Fitting a nanobody to a prolyl isomerase from Cystobacterineae

The site on this peptidyl-prolyl cis-trans isomerase from Cystobacterineae poses a mixed chemical problem. Its strands and loops set aromatic rings and prolines beside charged side chains and exposed backbone, so a binder has to cover nonpolar surface while leaving polar groups with either a partner or access to water.

Target sequence: MTFMERARAGEELFATFNTTEGRIVVRLFPQEAPKTVENFVGLATGEKPWTHPVTFEAMNGRPLYDGTLLFRCIKDFMVQGGDPTSRGNGGPGFRFEDEFQGGRSFDKKGVLAMGNTGPNTNGSQFFITAAPTPHLNNRHTIFGEVVEGQDVVDRIANELPKDSNDRPRRDVRIQTLTISTARP

Starting nanobody sequence: QVQLVESGGGLVQPGGSLRLSCVASGFTSSEISKINMGWFRQAPGKEREGLSLIFADDGGGTSYSDSVKGRFTISRDNAKNTVYLQMNSLKPEDTAVYYCVAQLPGSKTIKRYWGQGTQVTVSS

Co-folded model of the target and the binder:
Amino acid sequence: MTFMERARAGEELFATFNTTEGRIVVRLFPQEAPKTVENFVGLATGEKPWTHPVTFEAMNGRPLYDGTLLFRCIKDFMVQGGDPTSRGNGGPGFRFEDEFQGGRSFDKKGVLAMGNTGPNTNGSQFFITAAPTPHLNNRHTIFGEVVEGQDVVDRIANELPKDSNDRPRRDVRIQTLTISTARP
Amino acid sequence: QVQLVESGGGLVQPGGSLRLSCVASGFTSSEISKINMGWFRQAPGKEREGLSLIFADDGGGTSYSDSVKGRFTISRDNAKNTVYLQMNSLKPEDTAVYYCVAQLPGSKTIKRYWGQGTQVTVSS
Repeated sequence: MTFMERARAGEELFATFNTTEGRIVVRLFPQEAPKTVENFVGLATGEKPWTHPVTFEAMNGRPLYDGTLLFRCIKDFMVQGGDPTSRGNGGPGFRFEDEFQGGRSFDKKGVLAMGNTGPNTNGSQFFITAAPTPHLNNRHTIFGEVVEGQDVVDRIANELPKDSNDRPRRDVRIQTLTISTARP
Repeated sequence: QVQLVESGGGLVQPGGSLRLSCVASGFTSSEISKINMGWFRQAPGKEREGLSLIFADDGGGTSYSDSVKGRFTISRDNAKNTVYLQMNSLKPEDTAVYYCVAQLPGSKTIKRYWGQGTQVTVSS
């Protein structure tokens, strides 16, 4: 089975962010946010096709997240990535609806959620919280939680130097993003 | 059979304008609602470059390359299955063959269909 098929079937899945600042492991919620998890794993593995936002090329079999930056990281808030341009204005060439039926909230740090520009504008961008952010409840789809490497998330958000646009002055790169059926 | 037919190319003076059209045919009704359409060009001795796309899934959202942003405008008429490229403030470096592209997202691949191209020449 492909990882997209496993997500559609509601199987427990894990995402490992191998970053230049350390390893982050997230448990995904395919039963609570099925469309979101299917999209995320499909983009991460290259199973889902996407359109490059700069070149307009068809990206078939091409992992989206590998080599991208955590381009916006804010103290006491979150770290954000998943833009193939790493500038905050890119996406995969499509959008899809929010999924709030899982009943989770931003009541703790370590929440993996979709970035957006308003209702039903999910693409590829995501963030991982470094603090409770309840003002985001029912505005961003929650689709995972950190199970390892919260200290990495916290350091990136709270300690690394940033410019005036909250971009880390030294790039924080997702070297690889891998999906697994077992906690690594 | 899928066909993309471009029209509207020709010779124009620097600073002038042209409007390209591309009519798409041969797609099913369900495919039509999913097609992203756009324009690429190829200048002599250069690689083909993407200029603009208009997306089906993004509520008709548009993207432009930096080389044409602010000068070119893409639009589509879904009732006619037609995409347009309004080209203003044309420069000699815009001289190229302009190709219409249709991108049909599938579950595993995006299929691309190309027109035959229309020549645009910007010269005094």

All structures and binding effects described here come from a predictive model, not from laboratory measurement. Residues are numbered sequentially along each chain, without an antibody numbering scheme.

At the start, the binder's F40, L53 and S63 gather around target F56. In CDR2, F55 rests against target G93, and D58 forms a salt bridge with target R95. CDR3 meets the target through Q103, T109, I110 and R112. Each step makes one substitution in the incumbent, the best design so far, and is judged against it.

1. Changing I to L at position 110, in CDR3, makes predicted affinity fall sharply. The isoleucine lies against target P49, W50 and A58, and its backbone hydrogen-bonds to target N60. With leucine, the model cannot place the binder reliably. The side chains are equal in size but branch at different carbons, which suggests that shape matters here. The starting design remains the incumbent.

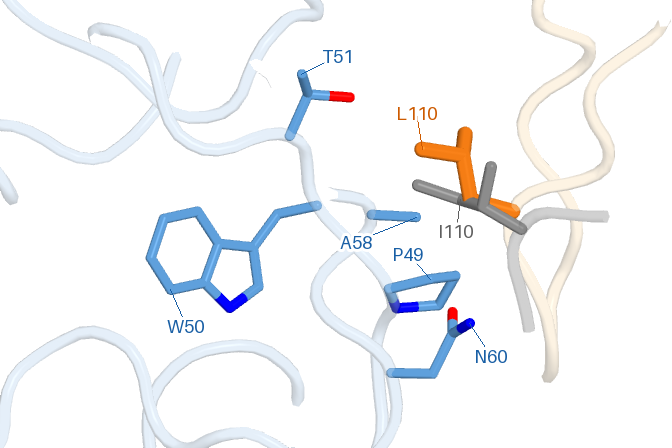
I to L at position 110, with the old side chain in gray, the new one in orange, and target P49, W50, A58 and N60 in blue. These views use one predicted model apiece and draw its polar contacts as dashes; the text counts only contacts that most of the models share.

2. With R to H at position 112, also in CDR3, predicted affinity falls steeply. Arginine forms a salt bridge with target E57 and leans on target A58, while the histidine variant has no dependable binding pose. Histidine is shorter, more rigid and mostly neutral, and this step alone cannot say which difference matters. R112 stays.

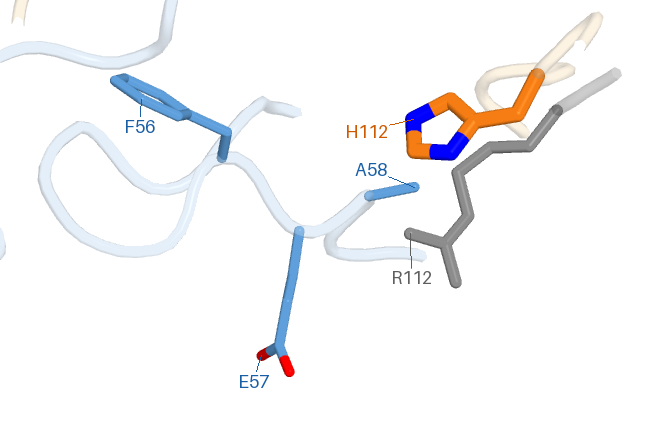
R to H at position 112, beside target F56, E57 and A58.

3. Substituting K to W at position 108, in CDR3, brings a large fall in predicted affinity. The lysine only grazes target E47 and P49, yet tryptophan leaves the model without a convincing complex. Such faint contacts do not explain the loss, although the missing charge or added bulk might. The substitution is dropped.

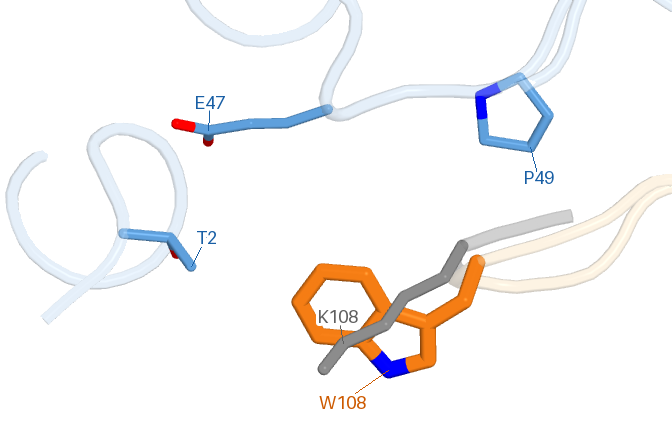
K to W at position 108, near target T2, E47 and P49.

4. After Q to N at position 103, in CDR3, predicted affinity falls. Glutamine hydrogen-bonds to target T51 and the backbone of target F56, whereas asparagine hardly reaches either. The same amide on a stem one carbon shorter probably cannot span the gap. Binder R112 picks up a bond to that F56 backbone and settles against target E57, apparently without making up the difference. Q103 is retained.

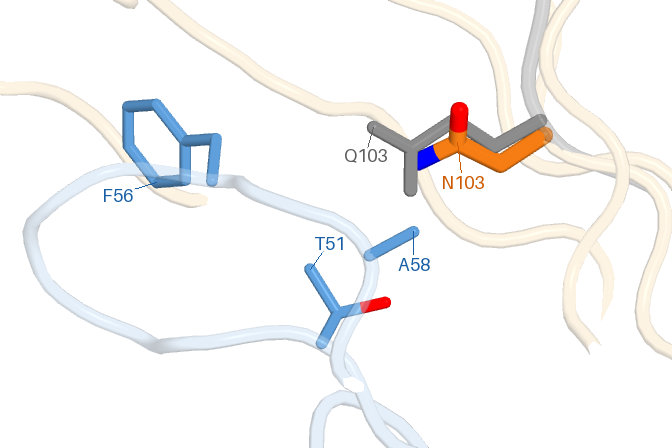
Q to N at position 103, with target T51, F56 and A58.

5. Changing P to Y at position 105, in CDR3, makes predicted affinity rise. Proline has no lasting contact with the target. Tyrosine lies against target F94 and hydrogen-bonds to target T51, as well as to the backbones of T51 and P92. The gain plausibly comes from putting an idle position to work, with a ring for the nonpolar surface and a hydroxyl for nearby polar groups. This design becomes the incumbent.

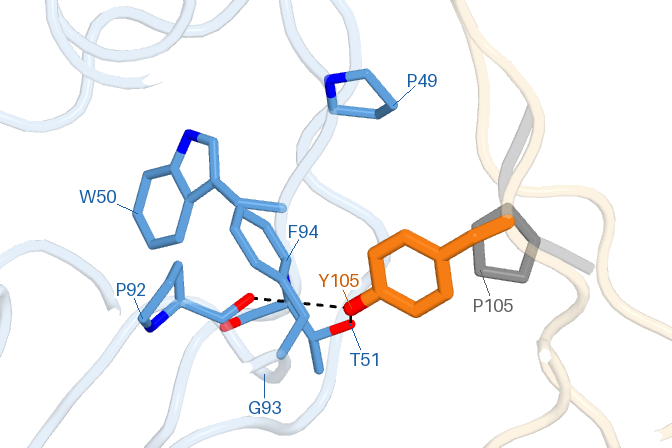
P to Y at position 105, among target T51, P92, G93 and F94.

6. On substituting I to F at position 110, predicted affinity falls a long way. Phenylalanine still meets target P49 and A58 but loses W50 and the backbone bond to N60. Binder S63 and T109 lose their packing, and R112 its salt bridge. New contacts appear, including salt bridges from binder D57 to target R95 and binder K108 to target E5. Such scattered changes suggest that the larger ring shifts the whole binder. I110 stays.

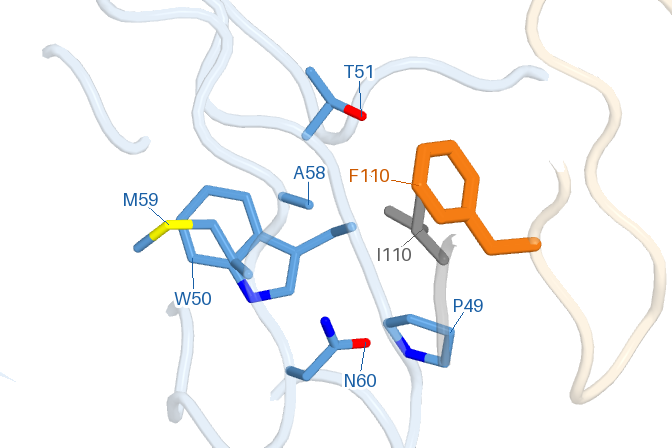
I to F at position 110, with target P49, W50, A58 and N60.

7. The substitution K to R at position 108 leaves predicted affinity about level. In the incumbent, lysine skims target E47, P49 and N60, and arginine does the same while also brushing target T2. Keeping a flexible, positively charged side chain appears sufficient here, with nothing extra gained from arginine's broader tip. The incumbent keeps K108.

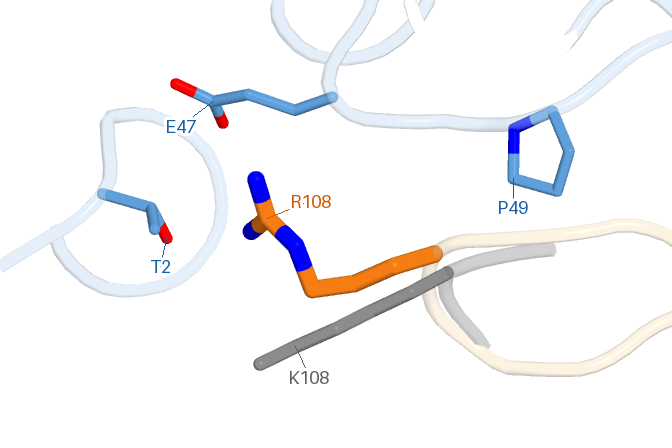
K to R at position 108, near target T2, E47 and P49.

8. With F to I at position 55, in CDR2, predicted affinity hardly moves. Isoleucine preserves the contact with target G93 and adds one with target R95, which also gains a salt bridge from binder D57. The aromatic ring therefore seems dispensable, but additional contacts do not automatically make a better design. F55 is kept.

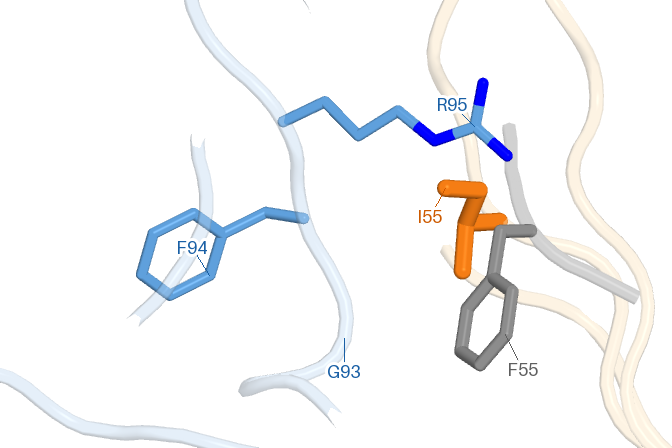
F to I at position 55, facing target G93, F94 and R95.

9. Changing N to D at position 36, in CDR1, has little effect on predicted affinity. The incumbent's asparagine hydrogen-bonds to the backbone of target G93, while aspartate, which lacks the amide donor, makes only glancing contact. Binder Y105 loses its bond to the target T51 backbone, and R112 trades its salt bridge for a bond to the target F56 backbone. These changes may be minor or may offset each other. N36 remains.

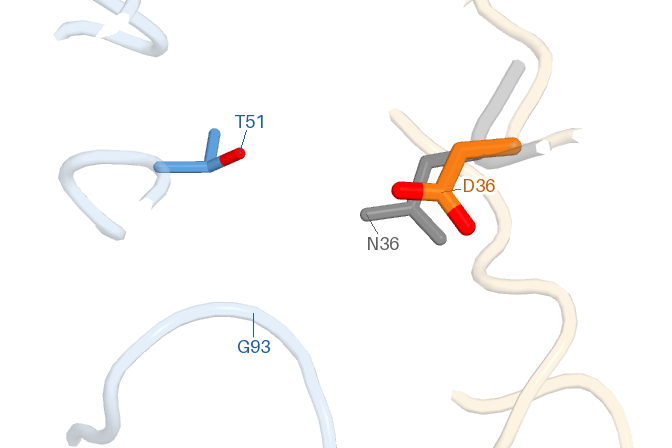
N to D at position 36, with target T51 and G93.

10. After S to D at position 107, in CDR3, predicted affinity is essentially unchanged. Serine is only fleetingly in touch with target E47 and P49, and aspartate adds an equally faint contact with target K48. The position probably faces mostly solvent, where a new charge costs and earns little. The incumbent stands.

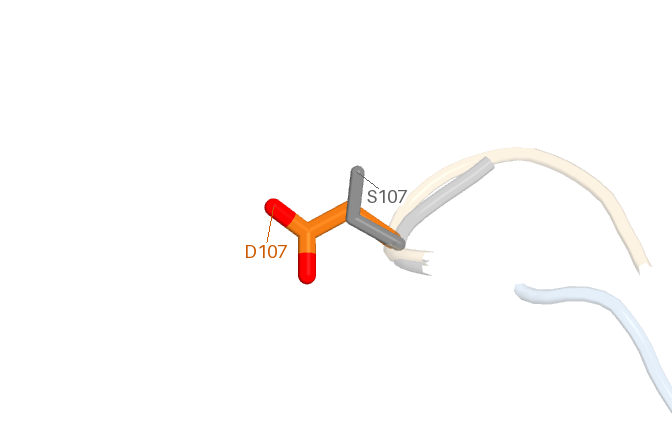
S to D at position 107, with no target residue close enough to be drawn.

11. Substituting K to M at position 108 makes predicted affinity fall sharply. Lysine's light contacts with target E47, P49 and N60 give way to a complex too uncertain to interpret. Methionine is similarly long and flexible but uncharged. Since tryptophan also fares badly and arginine is tolerated, positive charge is the likely requirement, perhaps through longer-range attraction to target E47. K108 is retained.

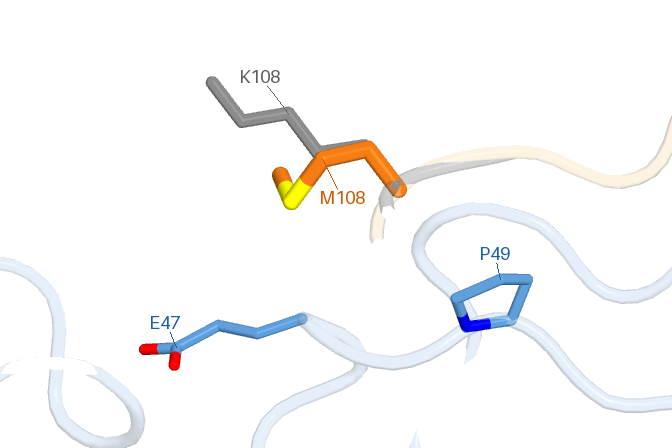
K to M at position 108, near target E47 and P49.

12. With R to K at position 112, predicted affinity holds steady. Lysine stays against target A58 but, despite its charge, does not reproduce the salt bridge to target E57. That bridge may be worth little, as is common for ion pairs that must compete with water. The substitution is not carried forward.

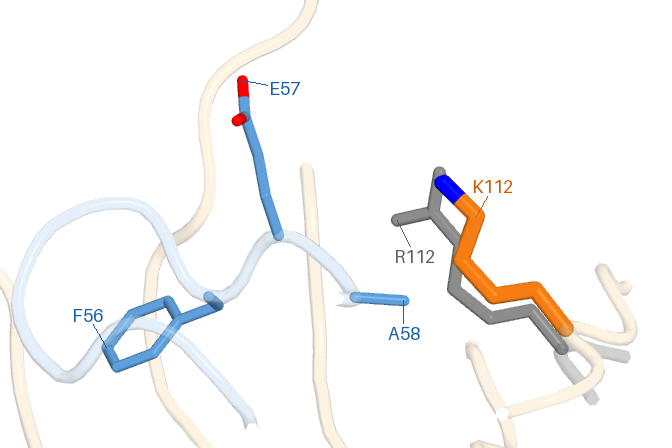
R to K at position 112, beside target F56, E57 and A58.

13. The substitution T to V at position 109, in CDR3, makes no clear difference to predicted affinity. Threonine rests on target N60, whereas valine, with a methyl in place of the hydroxyl, only brushes N60 and P49. Neither the hydroxyl nor the closer contact seems essential. The incumbent keeps T109.

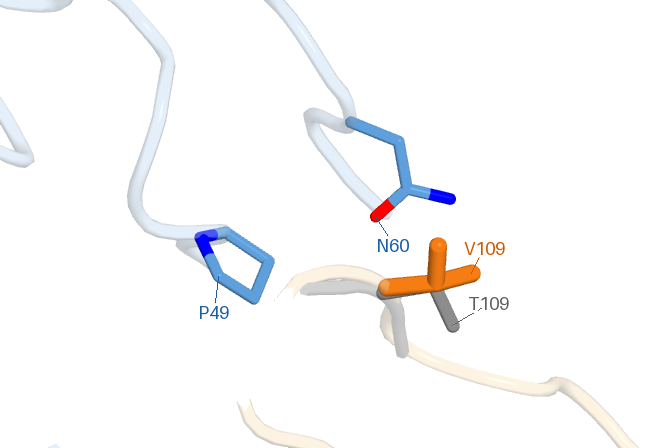
T to V at position 109, with target P49 and N60.

14. Changing N to Y at position 36 leaves predicted affinity much where it is. Tyrosine replaces the hydrogen bond to target G93 with packing against G93 and F94. Binder Y105 moves a backbone bond from target T51 to G93, while R112 gives up target E57 and A58 for the F56 backbone. Position 36 seems to accept quite different side chains as the surrounding contacts adjust. N36 stays.

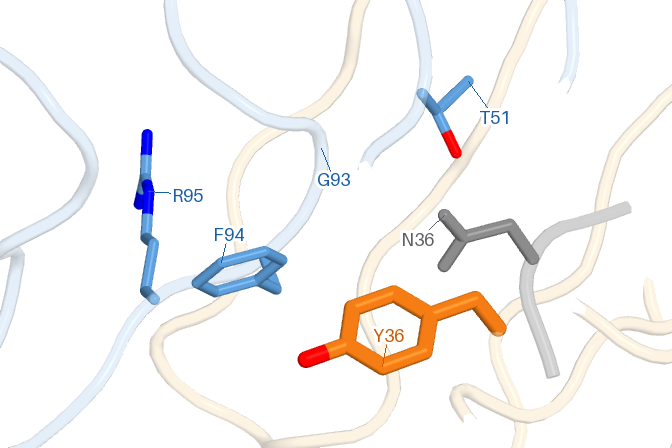
N to Y at position 36, among target T51, G93, F94 and R95.

15. When I to L at position 110 is made with Y105 present, predicted affinity falls. This time the complex can be read: leucine keeps target A58 and the backbone bond to N60 but loses P49 and W50. Contacts also reshuffle elsewhere, with binder S63 leaving target F56 and binder F55 reaching target R95. Phenylalanine loses W50 too, so isoleucine's fit against that residue may be what sets it apart. I110 is kept.

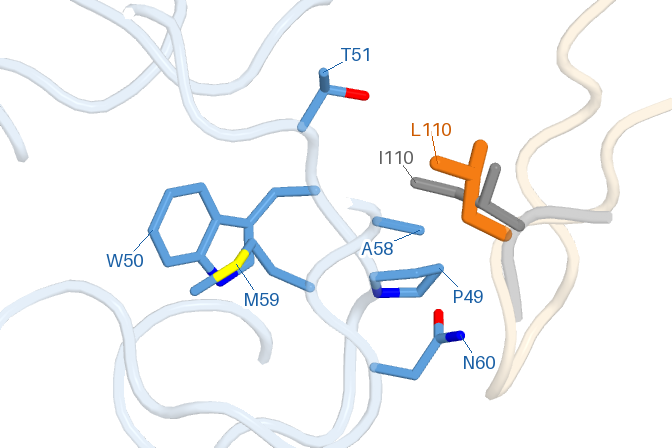
I to L at position 110, with target P49, W50, A58 and N60.

16. With R to Q at position 112, predicted affinity rises. Glutamine keeps the contact with target A58 and gives up the salt bridge to target E57, so the contacts do not explain the gain. Positive charge is evidently not required, which points to histidine's ring shape as its likelier fault. A flexible, neutral amide may be less costly to withdraw from water than arginine or lysine. This design becomes the incumbent.

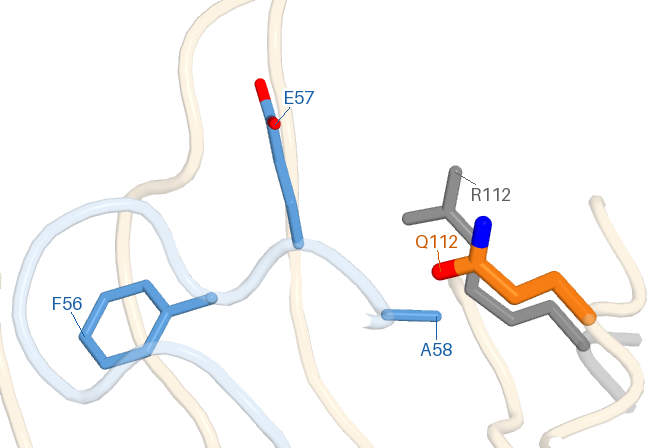
R to Q at position 112, beside target F56, E57 and A58.

The best design overall carries P to Y at position 105 and R to Q at position 112. Its predicted affinity is far above that of the start, and its interface is modelled with confidence.

Final nanobody sequence: QVQLVESGGGLVQPGGSLRLSCVASGFTSSEISKINMGWFRQAPGKEREGLSLIFADDGGGTSYSDSVKGRFTISRDNAKNTVYLQMNSLKPEDTAVYYCVAQLYGSKTIKQYWGQGTQVTVSS

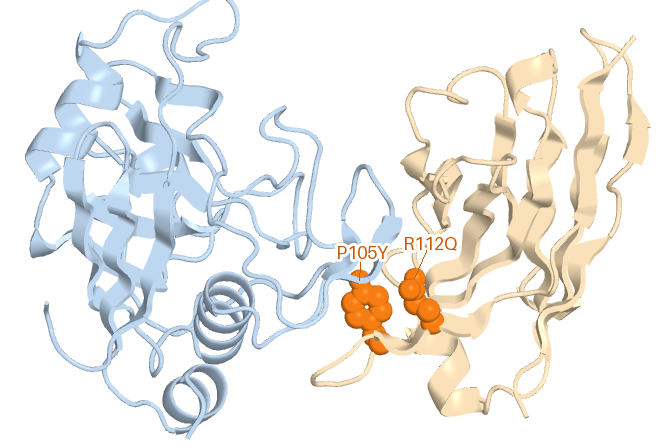
The whole final complex, with the target in pale blue, the binder in pale orange, and the substituted side chains Y105 and Q112 as orange spheres.

For this target, the predictions favor a closely fitted CDR3. They call for isoleucine at 110 against target P49, W50 and A58, glutamine at 103 to reach target T51 and the F56 backbone, and tyrosine at 105 to combine contact on target F94 with hydrogen bonds to T51 and P92. They also favor a positive side chain at 108 and a flexible one at 112, where neutral glutamine does best of those tried.

Binder F40, L53 and S63 around target F56, and binder D58 opposite target R95, complete the modelled core, though no step tests them. Binder positions 36, 55, 107 and 109 tolerate the substitutions tried without benefit. The predictions argue against altering the branching or bulk at 110, shortening 103, removing the charge at 108, or placing histidine at 112.